# A minibinder for a CheW-like domain-containing protein

The target was a CheW-like domain-containing protein from Acidihalobacter.

Target sequence: MSAIEQRSPYDYLVQLERKCRVASPGLPVAEAQQQQWSGVLFNLAGYELVAPMSEVAEIGDMLPVARLPGVKPWVMGLANMRGNLVAIIDLRRYLFATDASATEAGRLLVIRHGGSLVGLRVDTVIGMRHFLETQRTGDTPSLPPPLEACVVEGFLDQGMVKPVFSIRRLVNDPAFQDAAL

Starting binder, the first template: SIEKKAKKLQKKYKISSIELITLKGNIIILYQAKKDGKYSDEEFEKEQDKIIENFVVNRNENAKSYDDLTDDQKEQVEDLKELAKEIVEELEKN

Modelled complex:
């Protein structure tokens, strides 16, 4: 069999398709779904972070906020979410203790805290992301100390580690639980 | 005083300041709706009980309704209902 004859147009296309499948692996149906981890990719103070989907109750637009006296500056106030008041937290101000004005917009990551829902205001929400468990890494990037306190892992994605922002660590911090002045 | 009672219940049940602020706010909104004519006295009490029962149910990962609560957790509901009544009584003074 000559080298030229192995190159029939049909055979060449079949080999090319196989190479594309290896380089761009498709997900196996059931087992790939069991191996996926899902999160919400968002921006906060110039950092790209991913929150576990299991820790986010919903994602929404910024709501009108009624201000409260006698609370820490990072408590923006209460918002009406479908007939119920929820506390709205300026996450940038909480973590970085900045006096800078909040941005004009923002998005809410709605989380559960005890018997209540809480809205965490973040700068933007980029979207949902799905990672394979094999992409999980304990090698987290260098982050400012307030963020490092909430990050213990990440996912390697296209050569970059996406740090996982732990909502559980955030809400269990005594500072978060003490919102009164 | 309401503040002393709230502080005791926060310690007893490990209720955060954020949780308490949110619970109180929801009671105040419900009271305002009653003043605006949306609820009779009976309907108001029923809705207030629902708010408090759901607050305790939601604090307990393994509970889906009031009936799933333990006796100690039902005691928490009763303690918080008493606090809510005092909050409403203070609102009625003004």
């Amino acid at each position: 069999m000559s080298a030229i004859e192995q190159r029939s147009p049909y055979d060449y296309l079949v080999q090319l398709e196989r190479k594309c499948r290896v380089a761009s692996p498709g997900l196996p149906v059931a087992e790939a779904q069991q191996q996926q981890w899902s999160g919400v990719l968002f921006n906060l103070a110039g950092y790209e972070l991913v929150a576990p989907m299991s820790e986010v109750a919903e994602i929404g637009d910024m709501l009108p906020v009624a201000r409260l006296p006698g609370v820490k500056p990072w408590v923006m106030g209460l918002a009406n979410m479908r007939g119920n008041l929820v506390a709205i937290i300026d996450l940038r101000r909480y973590l970085f203790a900045t006096d800078a004005s909040a941005t004009e917009a923002g998005r809410l990551l709605v989380i559960r805290h005890g018997g209540s829902l809480v809205g965490l205001r973040v700068d933007t929400v980029i979207g949902m992301r799905h990672f394979l468990e094999t992409q999980r890494t304990g090698d987290t990037p260098s982050l400012p100390p307030p963020l490092e306190a909430c990050v213990v892992e990440g996912f390697l994605d296209q050569g970059m580690v996406k740090p996982v922002f732990s909502i559980r660590r955030l809400v269990n911090d005594p500072a978060f639980q003490d919102a009164a002045l | 005083s309401i503040e002393k009672k709230a502080k005791k219940l926060q310690k007893k049940y490990k209720i955060s300041s954020i949780e308490l602020i949110t619970l109180k706010g929801n009671i105040i909104i419900l009271y305002q709706a009653k003043k605006d004519g949306k609820y009779s006295d009976e309907e108001f009490e029923k809705e207030q009980d629902k708010i408090i029962e759901n607050f305790v149910v939601n604090r307990n990962e393994n509970a889906k309704s009031y009936d799933d609560l333990t006796d100690d957790q039902k005691e928490q509901v009763e303690d918080l209902k008493e606090l809510a009544k005092e909050i409403v009584e203070e609102l009625e003074k003004n």

Every structure and binding outcome described here came from prediction, and nothing was measured.

1. The Asn26Leu mutant was predicted to bind the target less well. Asn26, in the binder's second helix, lay against target Leu85 and hydrogen-bonded to its backbone. Leucine kept the packing but had no polar group for the bond, a loss apparently not offset by a new contact between binder Ile21 and target Val71.

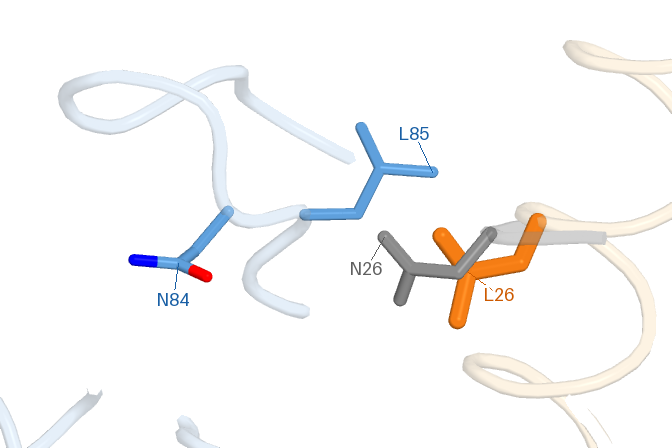
Asn26Leu beside target Asn84 and Leu85, with the old side chain gray, the new one orange and target residues blue. Only one of the repeated predictions is pictured each time, with dashes for its possible hydrogen bonds; the text follows the consensus of the predictions, so the two can differ.

2. As a result of Arg59Asp, predicted affinity decreased. Arg59, in the third helix, rested on the target loop at Gly114 and Gly115, which aspartate scarcely reached. Binder Glu19 also lost its packing against target His113, as did binder Phe55 against Gly115.

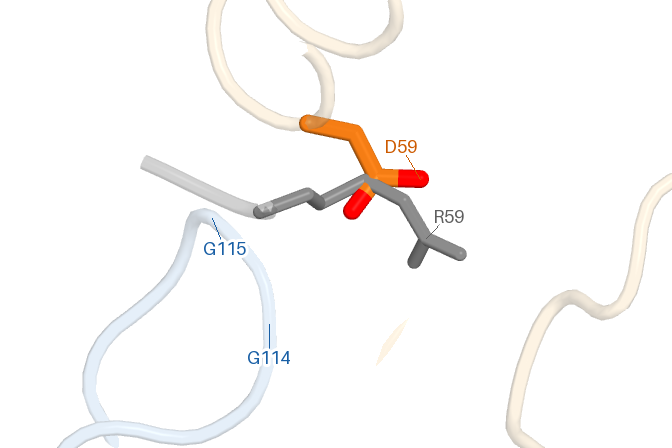
Arg59Asp beside target Gly114 and Gly115.

3. Glu3Ile, when placed in the template, left modelled binding about where it was. Neither side chain made a lasting contact with the target from this position in the first helix, and Glu3 was retained.

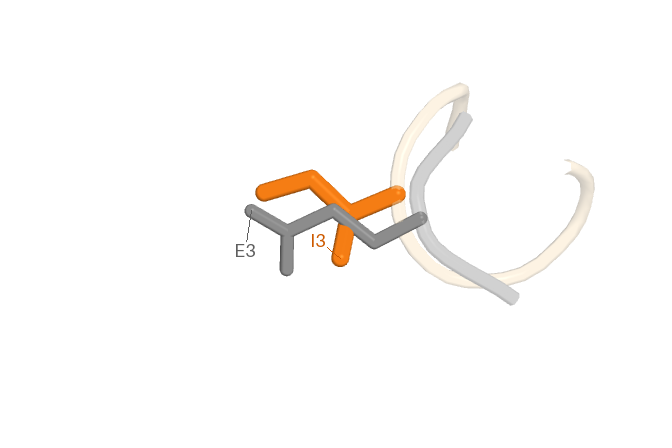
Glu3Ile, with no target residue near enough to draw.

4. The Ile18Trp mutant was predicted to bind far worse. Ile18, in the second helix, nestled against target His113 and Phe176. The mutant could not be placed reliably on the target, so its contacts were unknown, but the indole ring was probably too bulky for the site.

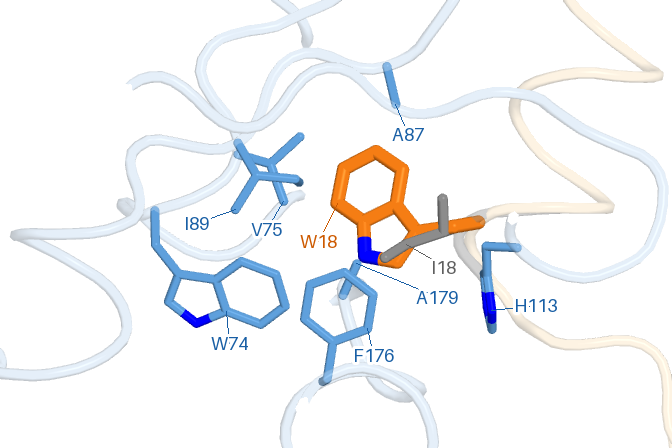
Ile18Trp laid onto the template's pose, among target Trp74, Val75, Ala87, Ile89, His113, Phe176 and Ala179.

5. As a result of Glu19Asp, computed affinity fell. Glu19, in the second helix, lay along target His113 and Gly114 and hydrogen-bonded to the backbone of Gly115. Aspartate, one methylene shorter, still touched Gly114 but left His113 and bonded to Ser116 instead, suggesting that reach mattered.

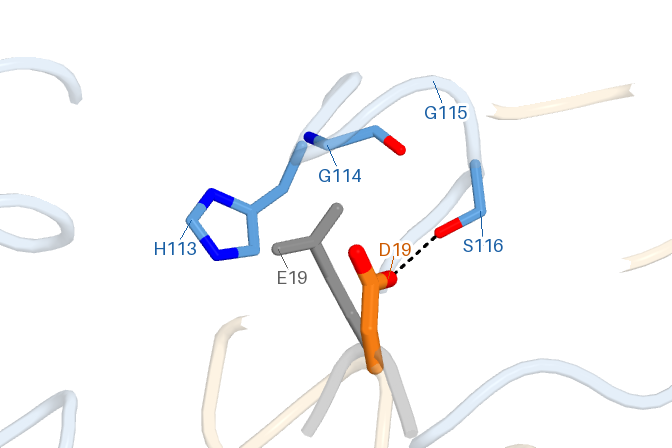
Glu19Asp beside target His113, Gly114, Gly115 and Ser116.

6. Arg59Ala, when placed in the template, shifted predicted binding favorably and was carried forward. Alanine kept the contact with target Gly114 and gave up that with Gly115. The contacts alone did not explain the gain, though a compact, uncharged group may have sat more easily against this loop than arginine or aspartate.

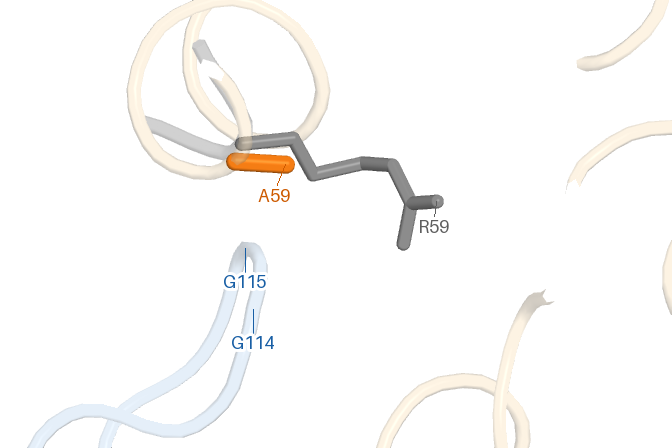
Arg59Ala beside target Gly114 and Gly115.

7. The Glu19Gln mutant was expected to bind far worse than the new template. Glutamine bonded to the backbone of target Gly114 instead of Gly115 and no longer lay along His113 and Gly114. Binder Thr22 and Phe55 lost their contacts with target Ser116 and Gly115, and binder Asn26 its bond to target Leu85. Length without the carboxylate seemed insufficient.

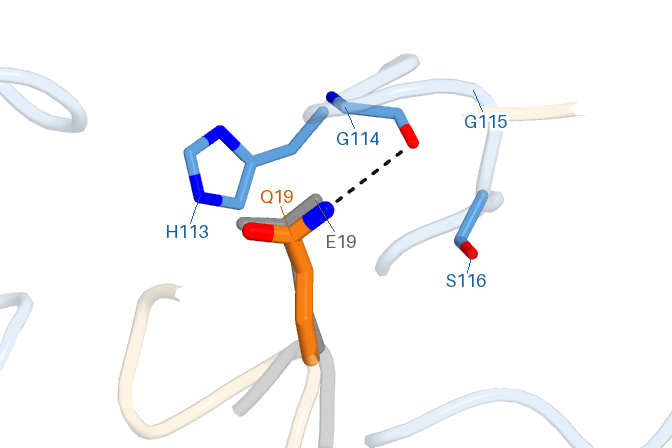
Glu19Gln beside target His113, Gly114, Gly115 and Ser116.

8. As a result of Ile51Lys, predicted affinity increased, and the replacement joined the template. Ile51, in the third helix, had made no consistent contact with the target. The longer, amine-tipped lysine hydrogen-bonded to target Asn84, the likely source of the gain.

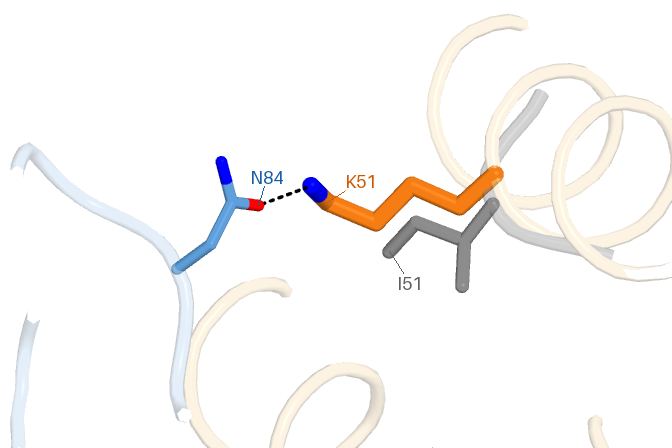
Ile51Lys beside target Asn84.

9. Glu19Asp, when placed in the template now bearing Ala59 and Lys51, shifted modelled binding unfavorably. Aspartate bonded to the backbones of target Gly115 and Ser116 and to the Ser116 side chain, but again left His113. Extra hydrogen bonds apparently could not make up for the fit of glutamate.

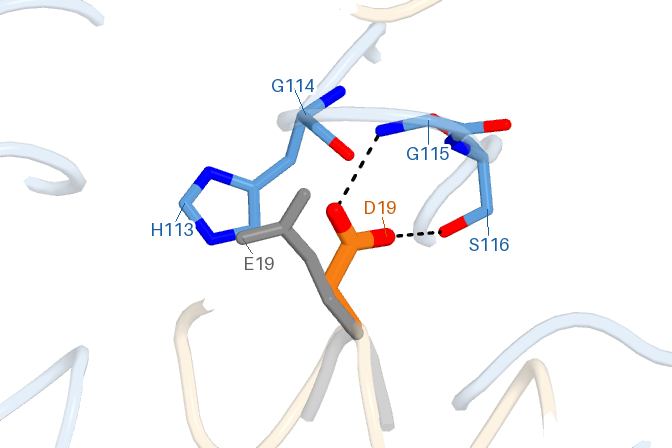
Glu19Asp with target residues His113 through Ser116.

10. The Ile29Ala mutant was predicted to bind better and became the template. Both side chains touched target Leu85 from the second helix, so the contacts gave no clear reason. A methyl group may simply have been easier to accommodate beside that strand.

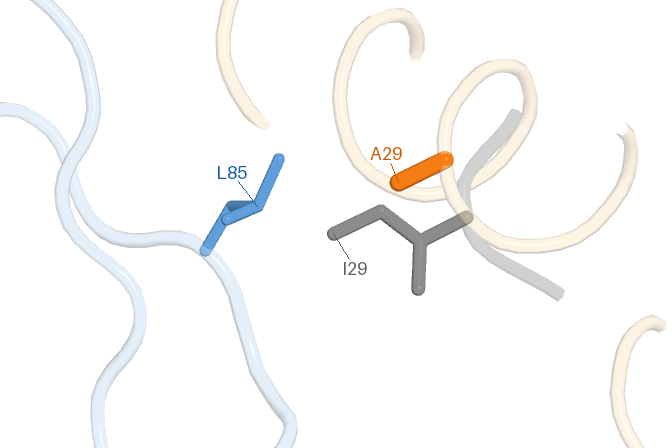
Ile29Ala beside target Leu85.

11. As a result of Glu19Gln in this template, computed affinity dropped sharply. Glutamine only grazed target His113 and Gly114 and lacked the bond to Gly115. Binder Ile18, Thr22 and Phe55 parted from target Ala179, Ser116 and Gly115, respectively, as though glutamate had steadied the surrounding interface.

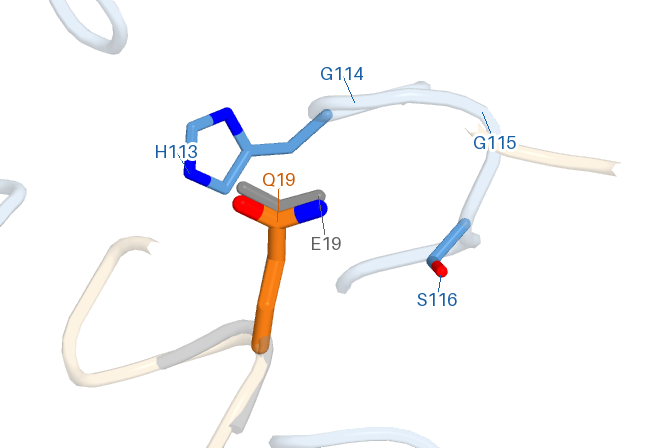
Glu19Gln with target residues His113 through Ser116.

12. Ser16Asn, when placed in the template, made predicted binding much weaker. Ser16, in the loop before the second helix, hydrogen-bonded to target His113 and touched Gln177. Asparagine held only His113. The main-chain bond between binder Ser17 and target Gln177 disappeared, along with the contacts of binder Ile18 with target Trp74 and Ala179. The larger side chain may have displaced the start of the helix.

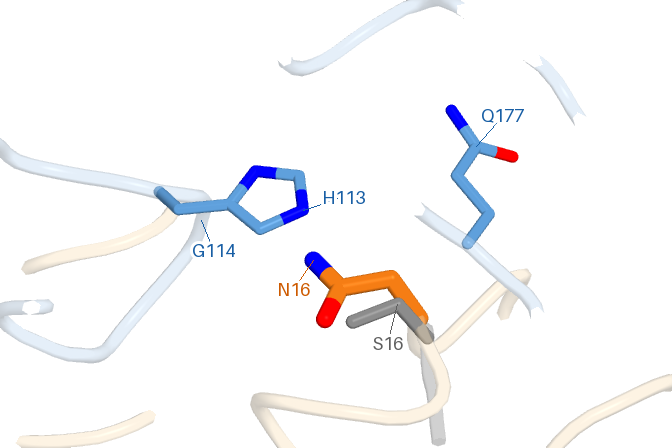
Ser16Asn beside target His113, Gly114 and Gln177.

13. The Ala59Thr mutant was predicted to bind about as well as the template. Threonine met target Gly114 just as alanine did, and its hydroxyl added no bond to the target. Ala59 stayed.

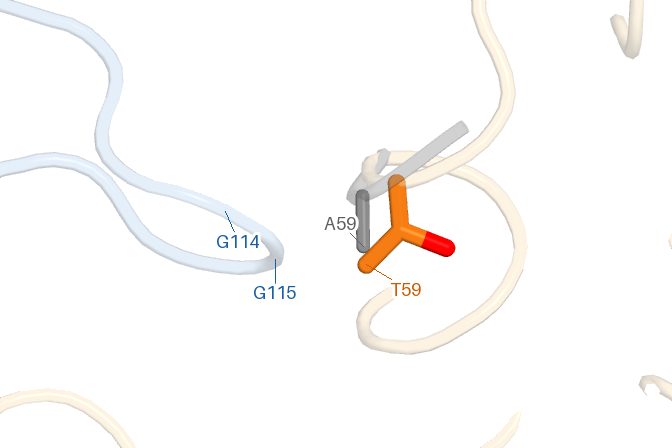
Ala59Thr beside target Gly114 and Gly115.

14. As a result of Ala59Val, modelled affinity decreased. Valine also touched target Gly114, so the contacts left the loss unexplained. Since the similarly shaped threonine was tolerated, a wholly nonpolar branch may have been less suited to the loop's polar backbone.

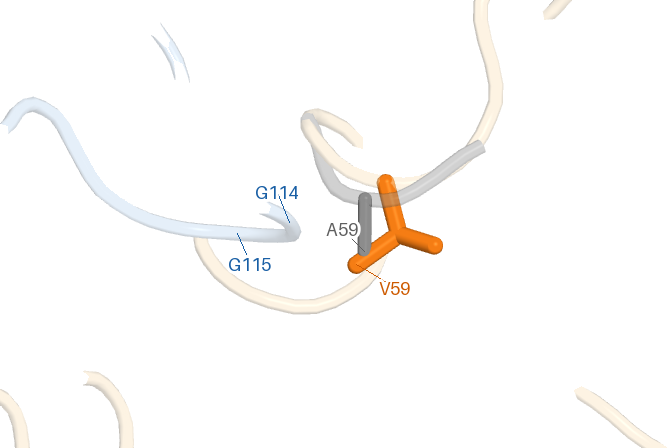
Ala59Val beside target Gly114 and Gly115.

15. Asn26Leu, when placed in the template bearing Ala29, Lys51 and Ala59, greatly weakened predicted binding. Leucine again touched target Leu85 without bonding to its backbone. This time binder Ala29 also left Leu85, binder Lys51 lost its bond to target Asn84, and binder Ile18 left target Ala179. New contacts from binder Ile21 and Thr22 to target Val71 and Leu85 did not appear to compensate. Asn26 probably helped hold its neighbors against this strand.

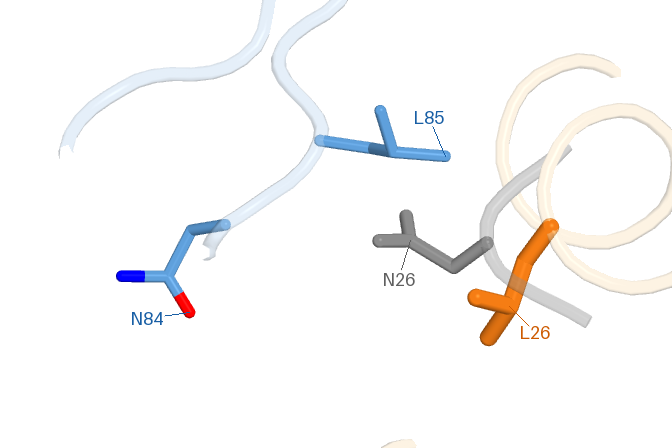
Asn26Leu beside target Asn84 and Leu85.

16. The Ile21Leu mutant was expected to bind about equally well. Ile21, in the second helix, only brushed target Leu68, Val71, Leu78 and Ala179. Leucine settled against Leu68 without evident benefit, and the template kept isoleucine.

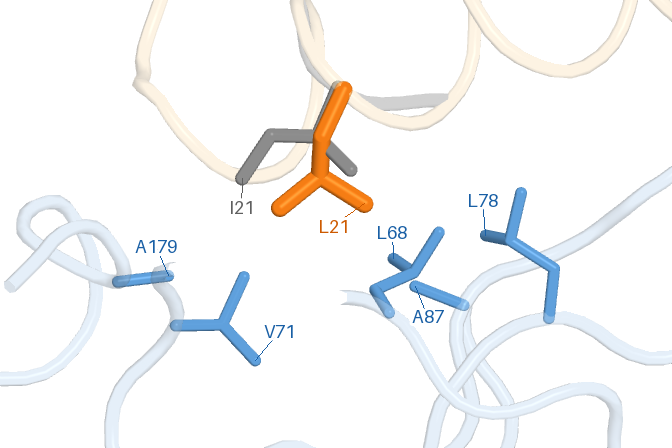
Ile21Leu among target Leu68, Val71, Leu78, Ala87 and Ala179.

17. As a result of Glu19Lys, predicted affinity fell steeply. Lysine still lay against target His113 but bonded to the backbone of Gly114 instead of Gly115. Binder Ile18, Thr22 and Phe55 lost contact with target His113, Ser116 and Gly115, respectively. Lysine donates hydrogen bonds whereas a carboxylate accepts them, which probably made it a poor match for this backbone.

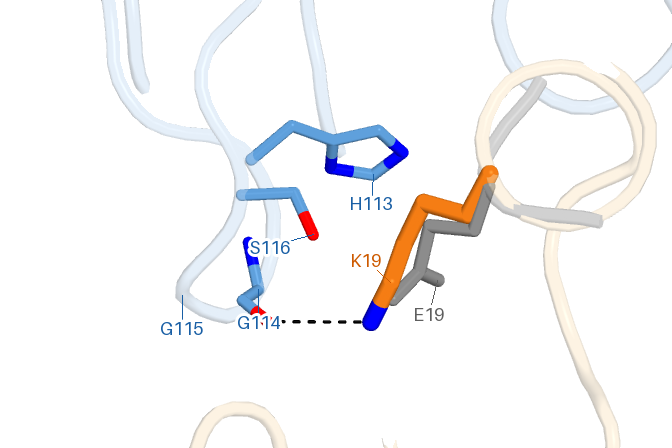
Glu19Lys beside target His113, Gly114, Gly115 and Ser116.

18. Phe55Glu, when placed in the template, shifted computed binding unfavorably. Both residues reached target Gly115 from the third helix, but in the mutant binder Thr22 lost its contact with target Ser116. A flat aromatic ring probably covered the glycine better than a flexible, charged side chain.

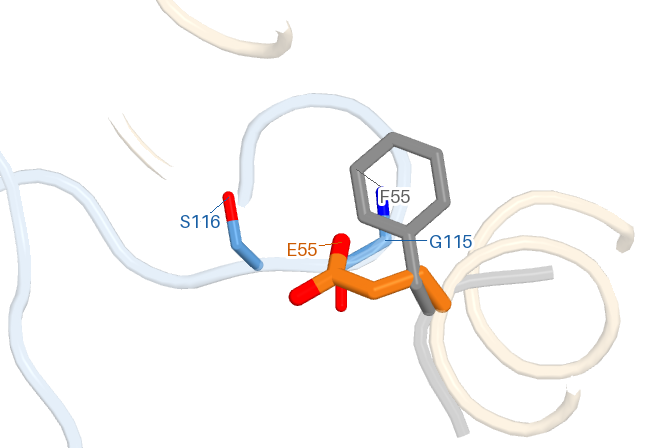
Phe55Glu beside target Gly115 and Ser116.

The best design combined Ile29Ala, Ile51Lys and Arg59Ala. It was predicted to bind far better than the starting binder, and its interface was modelled with confidence.

Final sequence: SIEKKAKKLQKKYKISSIELITLKGNIIALYQAKKDGKYSDEEFEKEQDKKIENFVVNANENAKSYDDLTDDQKEQVEDLKELAKEIVEELEKN

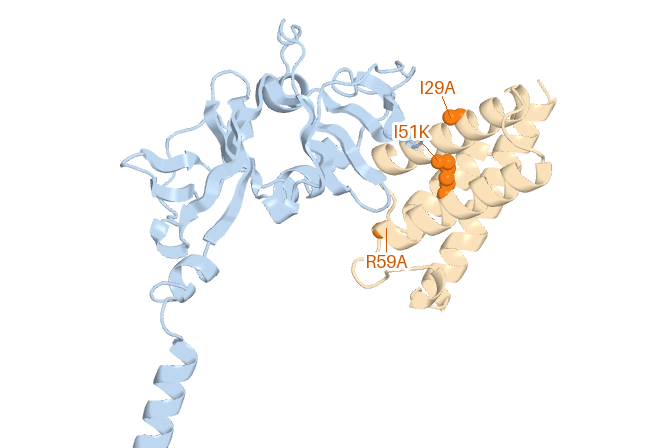
The final complex, with the target pale blue, the binder pale orange and the side chains changed from the start as orange spheres.

The predictions favored a binder anchored by its second helix and the preceding loop. Glu19 engaged target His113 through Gly115 and seemed to need both its length and its carboxylate, while Asn26 supplied a hydrogen bond to the backbone of target Leu85. A small Ser16 bonded to target His113, the Ser17 backbone paired with target Gln177, and a medium-sized, aliphatic Ile18 fitted among target Trp74, His113, Phe176 and Ala179.

Around this core, the predictions favored a long hydrogen-bond donor at binder position 51 for target Asn84, an aromatic ring at 55 against target Gly115, and alanines at 29 and 59 facing target Leu85 and Gly114, with threonine tolerated at 59. They argued against added bulk at 16 or 18, aspartate, glutamine or lysine at 19, leucine at 26, glutamate at 55, and arginine, aspartate or valine at 59.